# Mutating a nanobody against the thiol-disulfide oxidoreductase DCC

The nanobody covered a largely helical surface of the bacterial thiol-disulfide oxidoreductase DCC. This patch joined a loop near the target's N terminus, a methionine and a glutamate farther along the chain, and a helix near the C terminus.

Target sequence: MITVWYDAQCGLCSREINHYRRIAPAGIFHWRDVMASETELQQHGITVAQGLLALHARDDAGTIHQGVDAFILIWRQLKRWRLLAVLIALPGIRQAAGLAYRFFANWRFQKLTHCQVAAQQEKCD

Starting nanobody: QLQLVESGGGLVQAGGSMRLSCAASRNITNLVTGWHRQAPGKQRELVAKIFYRFTEYADSVKGRFTISRDNTKNTVYLQMNSLKVEDTAVYYCAAIDDAYDLEYWGQGTQVTVSS

Modelled complex:
């Protein structure tokens, strides 16, 4: 069972994840809202702000993947997307996609009010 | 659609306390909710906001004001202590739904602090 933590209060993020939920084979994924999972995320050393900033996924072996690596893990399980996972995982392409995702994730994080409230409090803690 | 109704405002002496309430027409758990204020001749400014356990305050009110929320009653509260004349303003309740990029505002309640 692959666990995926996503920001359910982000319109773009939730729409993308809902697409994957509709097409995914039953019983492969456990989809979790970051805001409902604070205790579980803390057990992996992941703060709420970190979970809101980037997608996180835990594979069957218990390894945590984040950002583009979490998407690659998801795509490998989806028939239509499996080739994309292989192509994006190639050296060079993976690094470029990772950089592009980090830029997008930071831009989105700065834009969303719920992300900024969470980040501000964690900064003061 | 979300409707926000403020209550609890009025006249208070400097150094006093007052509690504002904002009743929402539906569940607000997943919204960023809070309070803004606008003094005469000034721009509206953030006072406080709350999202789950996370809170944020304007520097001018830290340590004096406390925001809280009861999701079972769909109500946001602002406890204002050690009030100053400078806190005199119309206080507005606001709610932000980042999932749909929507922003909701109440009609406001007047808070007047006399010396």
């Amino acid at each position: 069972m692959i666990t995926v933590w996503y920001d359910a209060q982000c319109g773009l993020c939730s729409r993308e994840i809902n697409h994957y939920r509709r097409i995914a084979p039953a019983g492969i994924f456990h989809w979790r809202d970051v805001m409902a999972s604070e205790t579980e995320l803390q057990q992996h050393g992941i703060t709420v702000a970190q979970g809101l900033l980037a997608l996180h996924a835990r594979d069957d072996a218990g390894t945590i993947h984040q950002g583009v690596d979490a998407f690659i893990l998801i795509w490998r399980q989806l028939k239509r997307w499996r080739l994309l996972a292989v192509l994006i995982a190639l050296p060079g392409i993976r690094q470029a996609a990772g950089l592009a995702y980090r830029f997008f994730a930071n831009w989105r994080f700065q834009k969303l009010t719920h992300c900024q409230v969470a980040a501000q409090q964690e900064k003061c803690d | 659609q979300l409707q926000l109704v403020e209550s609890g405002g009025g006249l208070v002496q400097a150094g006093g306390s007052m509690r504002l309430s904002c009743a929402a027409s539906r569940n607000i758990t997943n919204l960023v909710t809070g309070w803004h204020r606008q003094a005469p001749g000034k721009q509206r400014e953030l006072v406080a906001k709350i999202f789950y356990r996370f809170t944020e305050y304007a520097d001018s009110v830290k340590g004096r004001f406390t925001i809280s929320r009861d999701n079972t009653k769909n109500t946001v509260y602002l406890q204002m202590n050690s009030l100053k004349v400078e806190d005199t303003a119309v206080y507005y309740c606001a709610a932000i739904d980042d999932a749909y990029d929507l922003e909701y505002w109440g009609q406001g309640t007047q808070v007047t602090v006399s010396s």

Numbering is sequential along each chain and follows no antibody scheme. At the start, the nanobody's CDR2 lay against target Met35, Glu38 and the C-terminal helix, while CDR1 and CDR3 met target Gln9, Thr113 and His114. Nothing was measured: all structures and effects on binding were computed.

## Mutant 1

Three CDR2 mutations came together: phenylalanine 51 to glutamine, tyrosine 52 to leucine and phenylalanine 54 to aspartate. All three rings had touched target Met35, and both phenylalanines also met Val117. Predicted binding after these mutations was far weaker than for the starting design.

The mutant could not be placed reliably. Polar groups probably suited this greasy patch poorly, though no single mutation could be blamed.

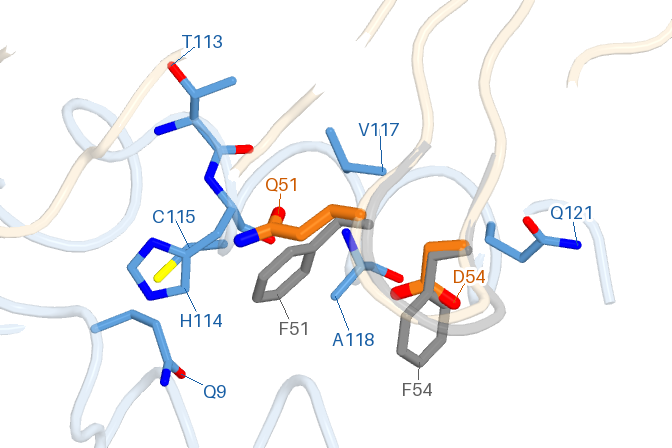
Phenylalanine 54 to aspartate and phenylalanine 51 to glutamine, laid onto the earlier pose, with old side chains gray, new ones orange and target residues, including His114 and Val117, blue. Each close-up shows one of several predicted models, with close polar atoms joined by dashes; some don't hold up in repeat predictions, and the text doesn't count them.

## Mutant 2

Threonine 55 to leucine in CDR2 was paired with alanine 99 to asparagine in CDR3. The threonine had hydrogen-bonded to target Gln121 through both side chain and backbone, and the alanine had shared a backbone hydrogen bond with target Gln9. Under these mutations, the modelled interface became stronger, and both were carried forward.

Binder Leu55 kept only the backbone bond. Binder Asn99 held on to target Gln9 and added hydrogen bonds to Arg15 and the Ala8 backbone, which may have helped, although neither mutation was tested alone.

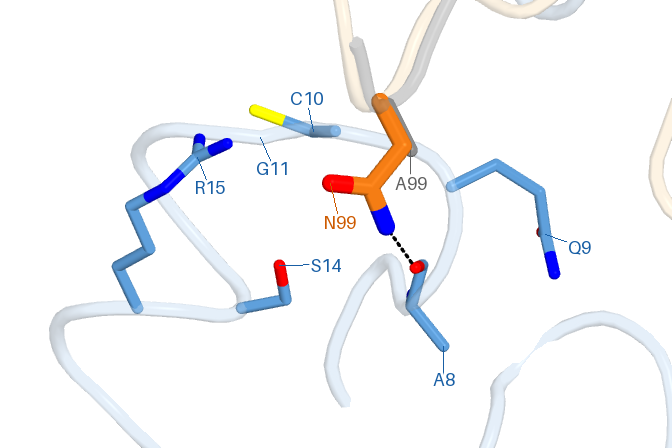
Alanine 99 to asparagine, beside target Ala8, Gln9 and Arg15.

## Mutant 3

The mutations were phenylalanine 54 to leucine, aspartate 97 to glutamate and asparagine 99 to arginine. On the target, the phenylalanine had touched Met35, Val48, Val117, Ala118 and Gln121, and the asparagine Ala8, Gln9 and Arg15; the aspartate had no lasting partner. For this trio, the model expected binding to rise sharply, and the mutant became the best design so far.

Binder Leu54 retained target Met35, Ala118 and Gln121. Binder Arg99 kept the bonds to target Ala8 and Gln9 and lay against Gln9, which binder Phe51 no longer touched. The new glutamate found no steady partner either. These contacts did not explain so large a gain.

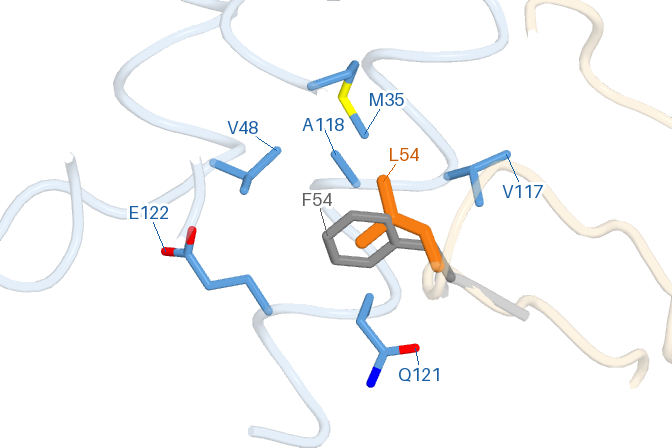
Phenylalanine 54 to leucine, among target Met35, Ala118 and Gln121.

## Mutant 4

This mutant combined tyrosine 52 to leucine, leucine 54 to tyrosine and arginine 99 to proline. The first two positions had shared target Met35, while the arginine had bonded to target Ala8 and Gln9. For this combination, computed binding was far lower.

No dependable pose emerged, leaving the three effects unresolved.

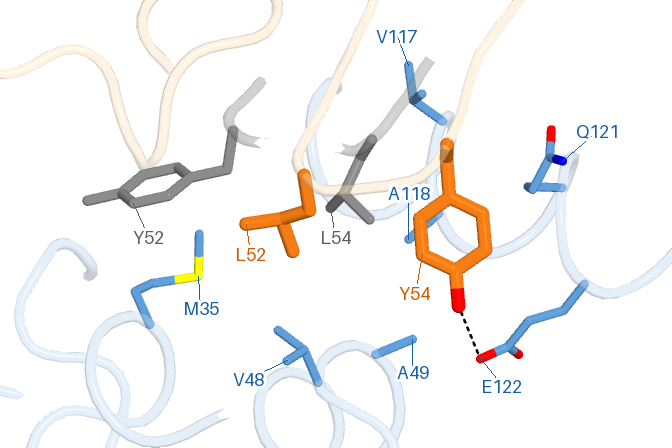
Leucine 54 to tyrosine and tyrosine 52 to leucine, near target Met35, Val48 and Gln121.

## Mutant 5

Arginine 99 to proline was made alone, at the residue whose backbone paired with that of target Gln9. Predicted binding went down steeply with this mutation.

The model again settled on no clear pose. Proline lacks an amide hydrogen and restricts the main chain, so it probably disrupted the backbone pairing.

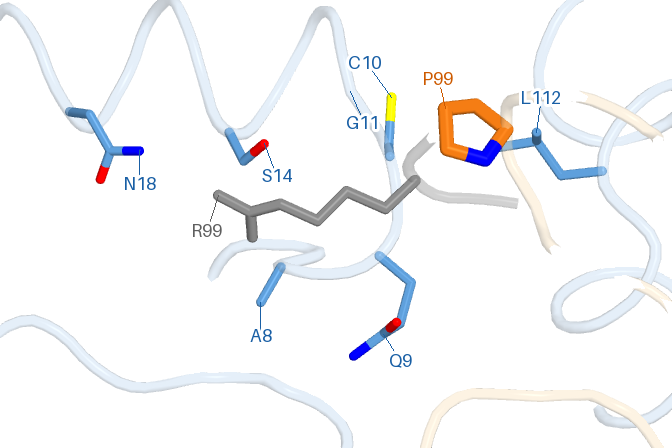
Arginine 99 to proline, beside target Ala8 and Gln9.

## Mutant 6

Lysine 49 to tyrosine changed a CDR2 residue that rested on target Thr113 and Val117. With this mutation, the nanobody was predicted to bind more strongly, and the tyrosine was carried forward.

Binder Tyr49 touched the same residues. Its ring plausibly covered them with a broader, stiffer surface and avoided partly burying a charge.

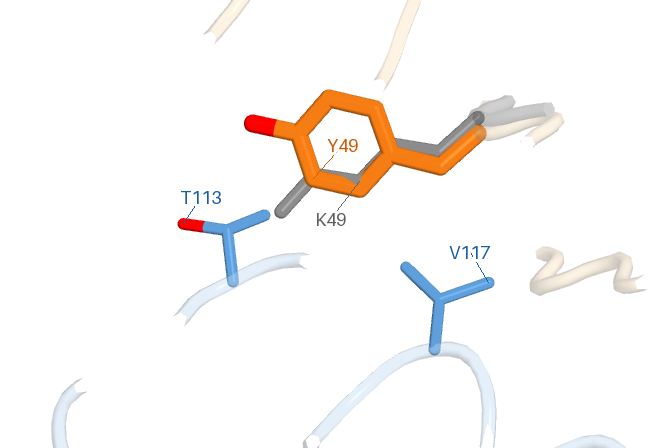
Lysine 49 to tyrosine, with target Thr113 and Val117.

## Mutant 7

Tyrosine 49 to isoleucine came with glutamate 56 to glutamine. The tyrosine had covered target Thr113 and Val117, and the glutamate had leaned on target Gln120. Predicted binding after these mutations was much weaker than for the best design so far.

Binder Ile49 reached only target Val117, and the glutamine merely grazed the helix. Binder Arg53 also lost its packing against target Glu38 and a salt bridge to Asp125. Shorter reach at position 49 was a possible cause.

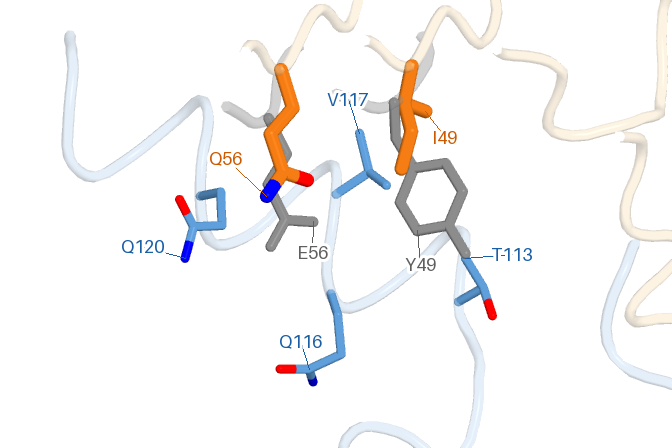
Glutamate 56 to glutamine and tyrosine 49 to isoleucine, near target Thr113, Val117 and Gln120.

## Mutant 8

The mutations were tyrosine 52 to phenylalanine, arginine 53 to lysine and aspartate 98 to serine. On the target, the tyrosine had touched Met35, the arginine had formed salt bridges with Glu38 and Asp125, and the aspartate had hydrogen-bonded to the Thr113 and His114 backbone and the His114 side chain. Under these mutations, the modelled interface became far weaker.

The phenylalanine still met target Met35, but the lysine made neither salt bridge and the serine kept only a bond to target His114. Binder Asn30 and Leu54 also lost some packing. Losing either polar anchor could have accounted for the drop.

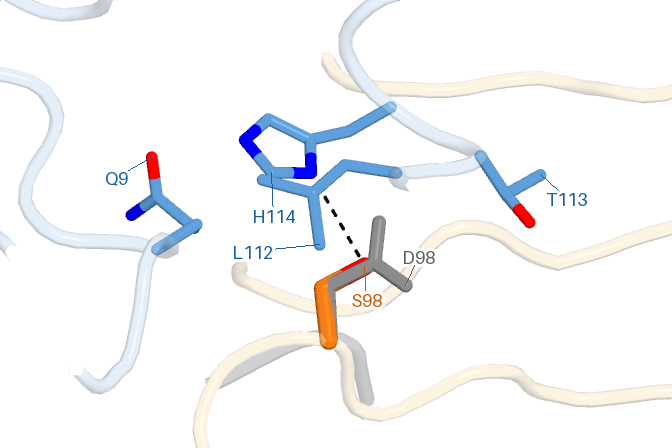
Aspartate 98 to serine, beside target Leu112, Thr113 and His114.

## Mutant 9

Arginine 53 to phenylalanine replaced the partner of target Glu38 and Asp125. For this mutation, the model expected binding to fall.

The ring lay against target Met35, Glu38 and Val48. This extra packing apparently did not repay the loss of a positive charge near two acidic residues.

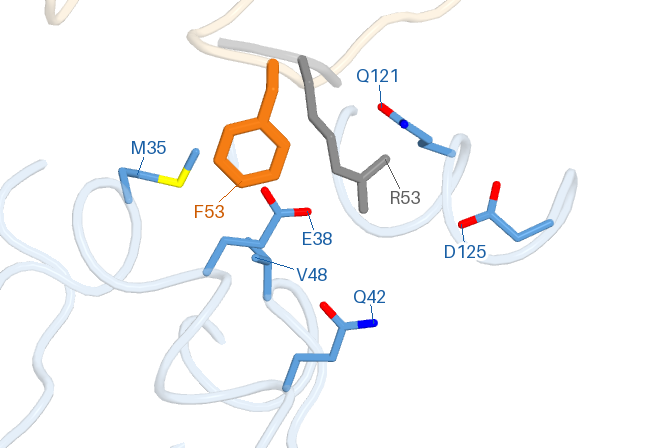
Arginine 53 to phenylalanine, among target Met35, Glu38, Val48 and Asp125.

## Mutant 10

Phenylalanine 51 to arginine was combined with leucine 54 to tyrosine. The phenylalanine had contacted target Met35 and His114, and the leucine target Met35, Ala118 and Gln121. For this pair, computed binding was much lower.

There was no trustworthy pose to inspect. A buried charge at position 51 and added bulk at 54 were both possible causes.

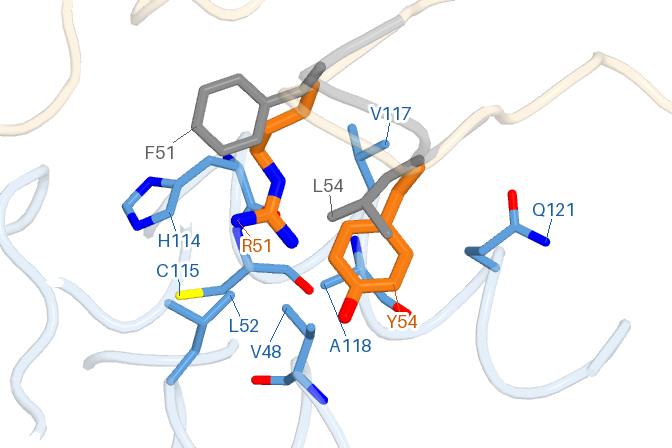
Leucine 54 to tyrosine and phenylalanine 51 to arginine, laid onto the earlier pose near target His114, Val117 and Ala118.

## Mutant 11

This mutant carried tyrosine 49 to leucine, phenylalanine 51 to leucine and arginine 53 to tyrosine. The two rings had covered target Met35, Thr113, His114 and Val117, and the arginine had paired with target Glu38 and Asp125. With these mutations, predicted binding went down a long way.

The nanobody's placement was uncertain. Removing two rings and a charge together may have left too little to anchor CDR2.

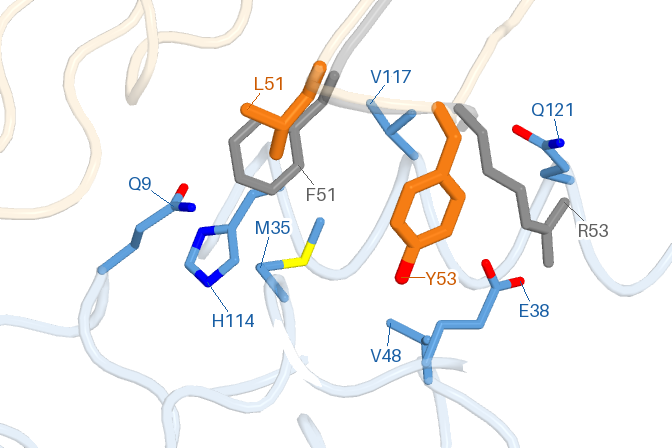
Arginine 53 to tyrosine and phenylalanine 51 to leucine, near target Met35, Glu38 and His114.

## Mutant 12

Tyrosine 49 to valine altered only the residue spanning target Thr113 and Val117. So mutated, the nanobody was expected to bind far less strongly.

Like isoleucine, valine touched only target Val117. Binder Leu54 gained contact with that residue, while binder Arg53 again lost target Asp125. Short, branched side chains seemed unable to span this part of the helix.

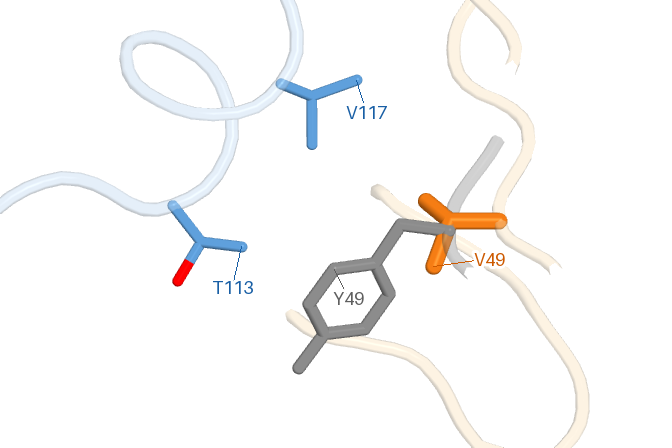
Tyrosine 49 to valine, with target Thr113 and Val117.

## Mutant 13

Glutamate 56 to aspartate shortened the side chain lying on target Gln120. Predicted binding after this mutation was about the same, and glutamate stayed.

The aspartate touched target Val117 as well as Gln120, suggesting that the acid's exact length mattered little.

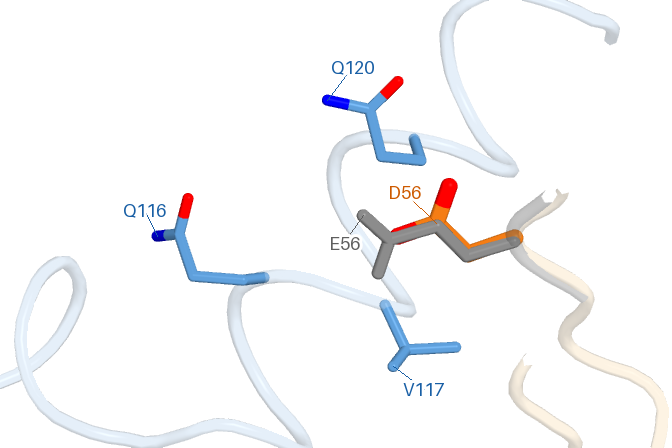
Glutamate 56 to aspartate, beside target Val117 and Gln120.

## Mutant 14

Glutamate 56 to leucine removed the charge beside target Gln120. Under this mutation, the modelled interface became neither clearly stronger nor weaker, and the leucine was not kept.

It too contacted target Val117 and Gln120, so the charge appeared dispensable.

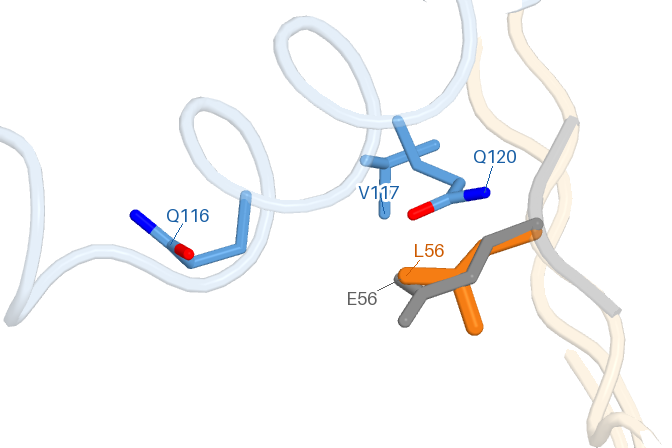
Glutamate 56 to leucine, beside target Val117 and Gln120.

## Mutant 15

Arginine 99 to lysine changed the residue bonded to target Ala8 and Gln9. For this mutation, the model expected binding roughly to hold, and arginine remained.

The lysine lost the bond to target Ala8 but kept the packing and backbone pairing with Gln9, which were probably the more important contacts.

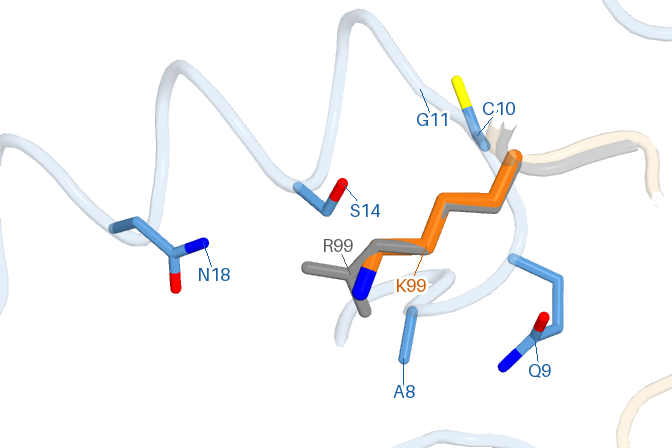
Arginine 99 to lysine, near target Ala8 and Gln9.

## Mutant 16

Glutamate 56 to tyrosine put a ring at the position touching target Gln120. For this mutation, computed binding was far lower.

The tyrosine still lay on target Gln120, so the contacts gave no explanation. Since aspartate and leucine were tolerated, the ring may have been too bulky.

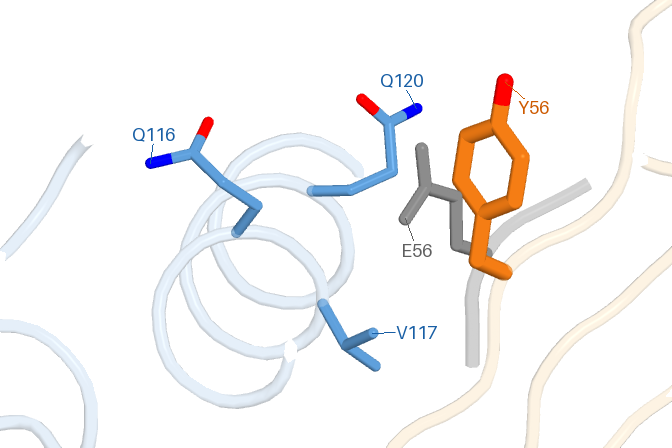
Glutamate 56 to tyrosine, beside target Gln116, Val117 and Gln120.

## Mutant 17

Tyrosine 52 to isoleucine accompanied glutamate 56 to tyrosine, at positions touching target Met35 and Gln120, respectively. With this pair, predicted binding went down sharply from the best design so far.

Both contacts persisted, but binder Arg53 lost its bridge to target Asp125. Tyrosine at 56 had been enough for a large drop, so the isoleucine's effect remained unknown.

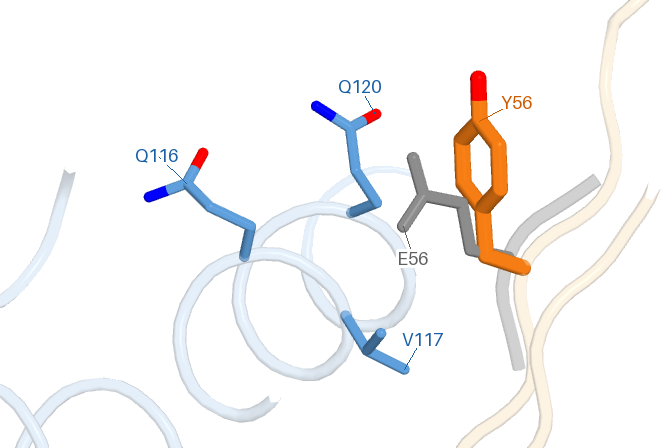
Glutamate 56 to tyrosine in the double mutant, near target Val117 and Gln120.

## Mutant 18

The mutations were arginine 53 to tyrosine, glutamate 56 to leucine and arginine 99 to serine. The old residues had engaged, in turn, the target's Glu38 and Asp125, its Gln120, and its Ala8 and Gln9. With all three, the nanobody was predicted to bind much less strongly.

The salt bridges and the bond to target Ala8 disappeared, and binder Phe51 gained packing on target Gln9 while binder Asn30 lost it. Leucine at 56 had been neutral alone, which pointed to the lost charge at 53, perhaps compounded by the serine.

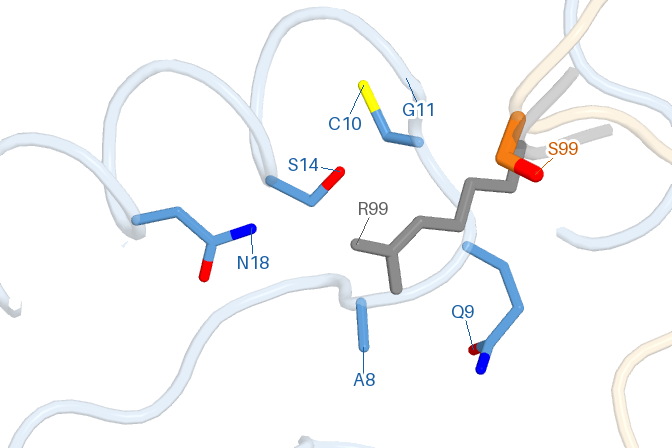
Arginine 99 to serine, near target Ala8 and Gln9.

## Mutant 19

Leucine 54 to tyrosine was made alone, at the residue touching target Met35, Ala118 and Gln121. Predicted binding after this mutation was far weaker.

The tyrosine kept those contacts, added target Val48 and Val117, and hydrogen-bonded to Glu38, so lost contacts were not the explanation. Crowding or the cost of burying a hydroxyl may have outweighed the additions.

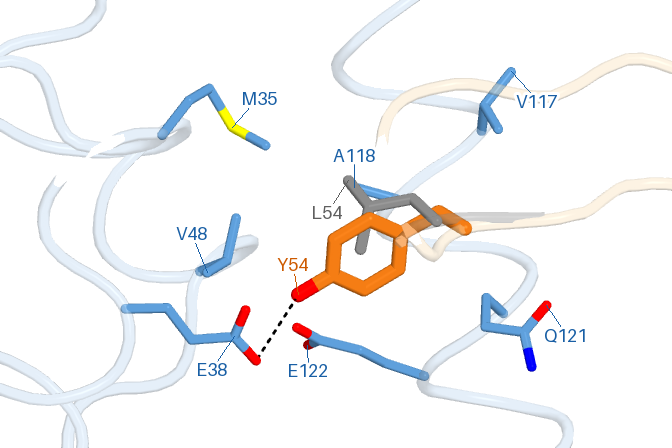
Leucine 54 to tyrosine, among target Met35, Glu38, Val48 and Val117.

## The best design and what the target favored

Mutant 6 was the best overall, with predicted binding far stronger than at the start. It carried lysine 49 to tyrosine, phenylalanine 54 to leucine, threonine 55 to leucine, aspartate 97 to glutamate and alanine 99 to arginine.

Final nanobody: QLQLVESGGGLVQAGGSMRLSCAASRNITNLVTGWHRQAPGKQRELVAYIFYRLLEYADSVKGRFTISRDNTKNTVYLQMNSLKVEDTAVYYCAAIEDRYDLEYWGQGTQVTVSS

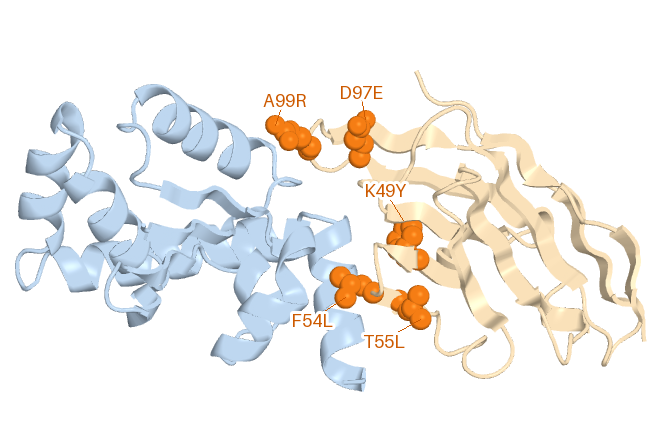
The final complex, with the target pale blue, the nanobody pale orange and side chains that differ from the start as orange spheres.

In CDR2, the predictions favored tyrosine at 49 across target Thr113 and Val117, arginine at 53 near target Glu38 and Asp125, and a medium-sized hydrophobic residue, leucine, at 54. Binder Phe51 and Tyr52 covered target Met35, though neither was mutated alone. In CDR3, they favored arginine or lysine at 99, its backbone paired with target Gln9, and probably aspartate at 98 against target Thr113 and His114.

Binder position 56 accepted glutamate, aspartate or leucine. The predictions argued against proline at 99, short branched residues at 49, an uncharged ring at 53, and tyrosine at 54 or 56, even where the new side chain touched more of the target.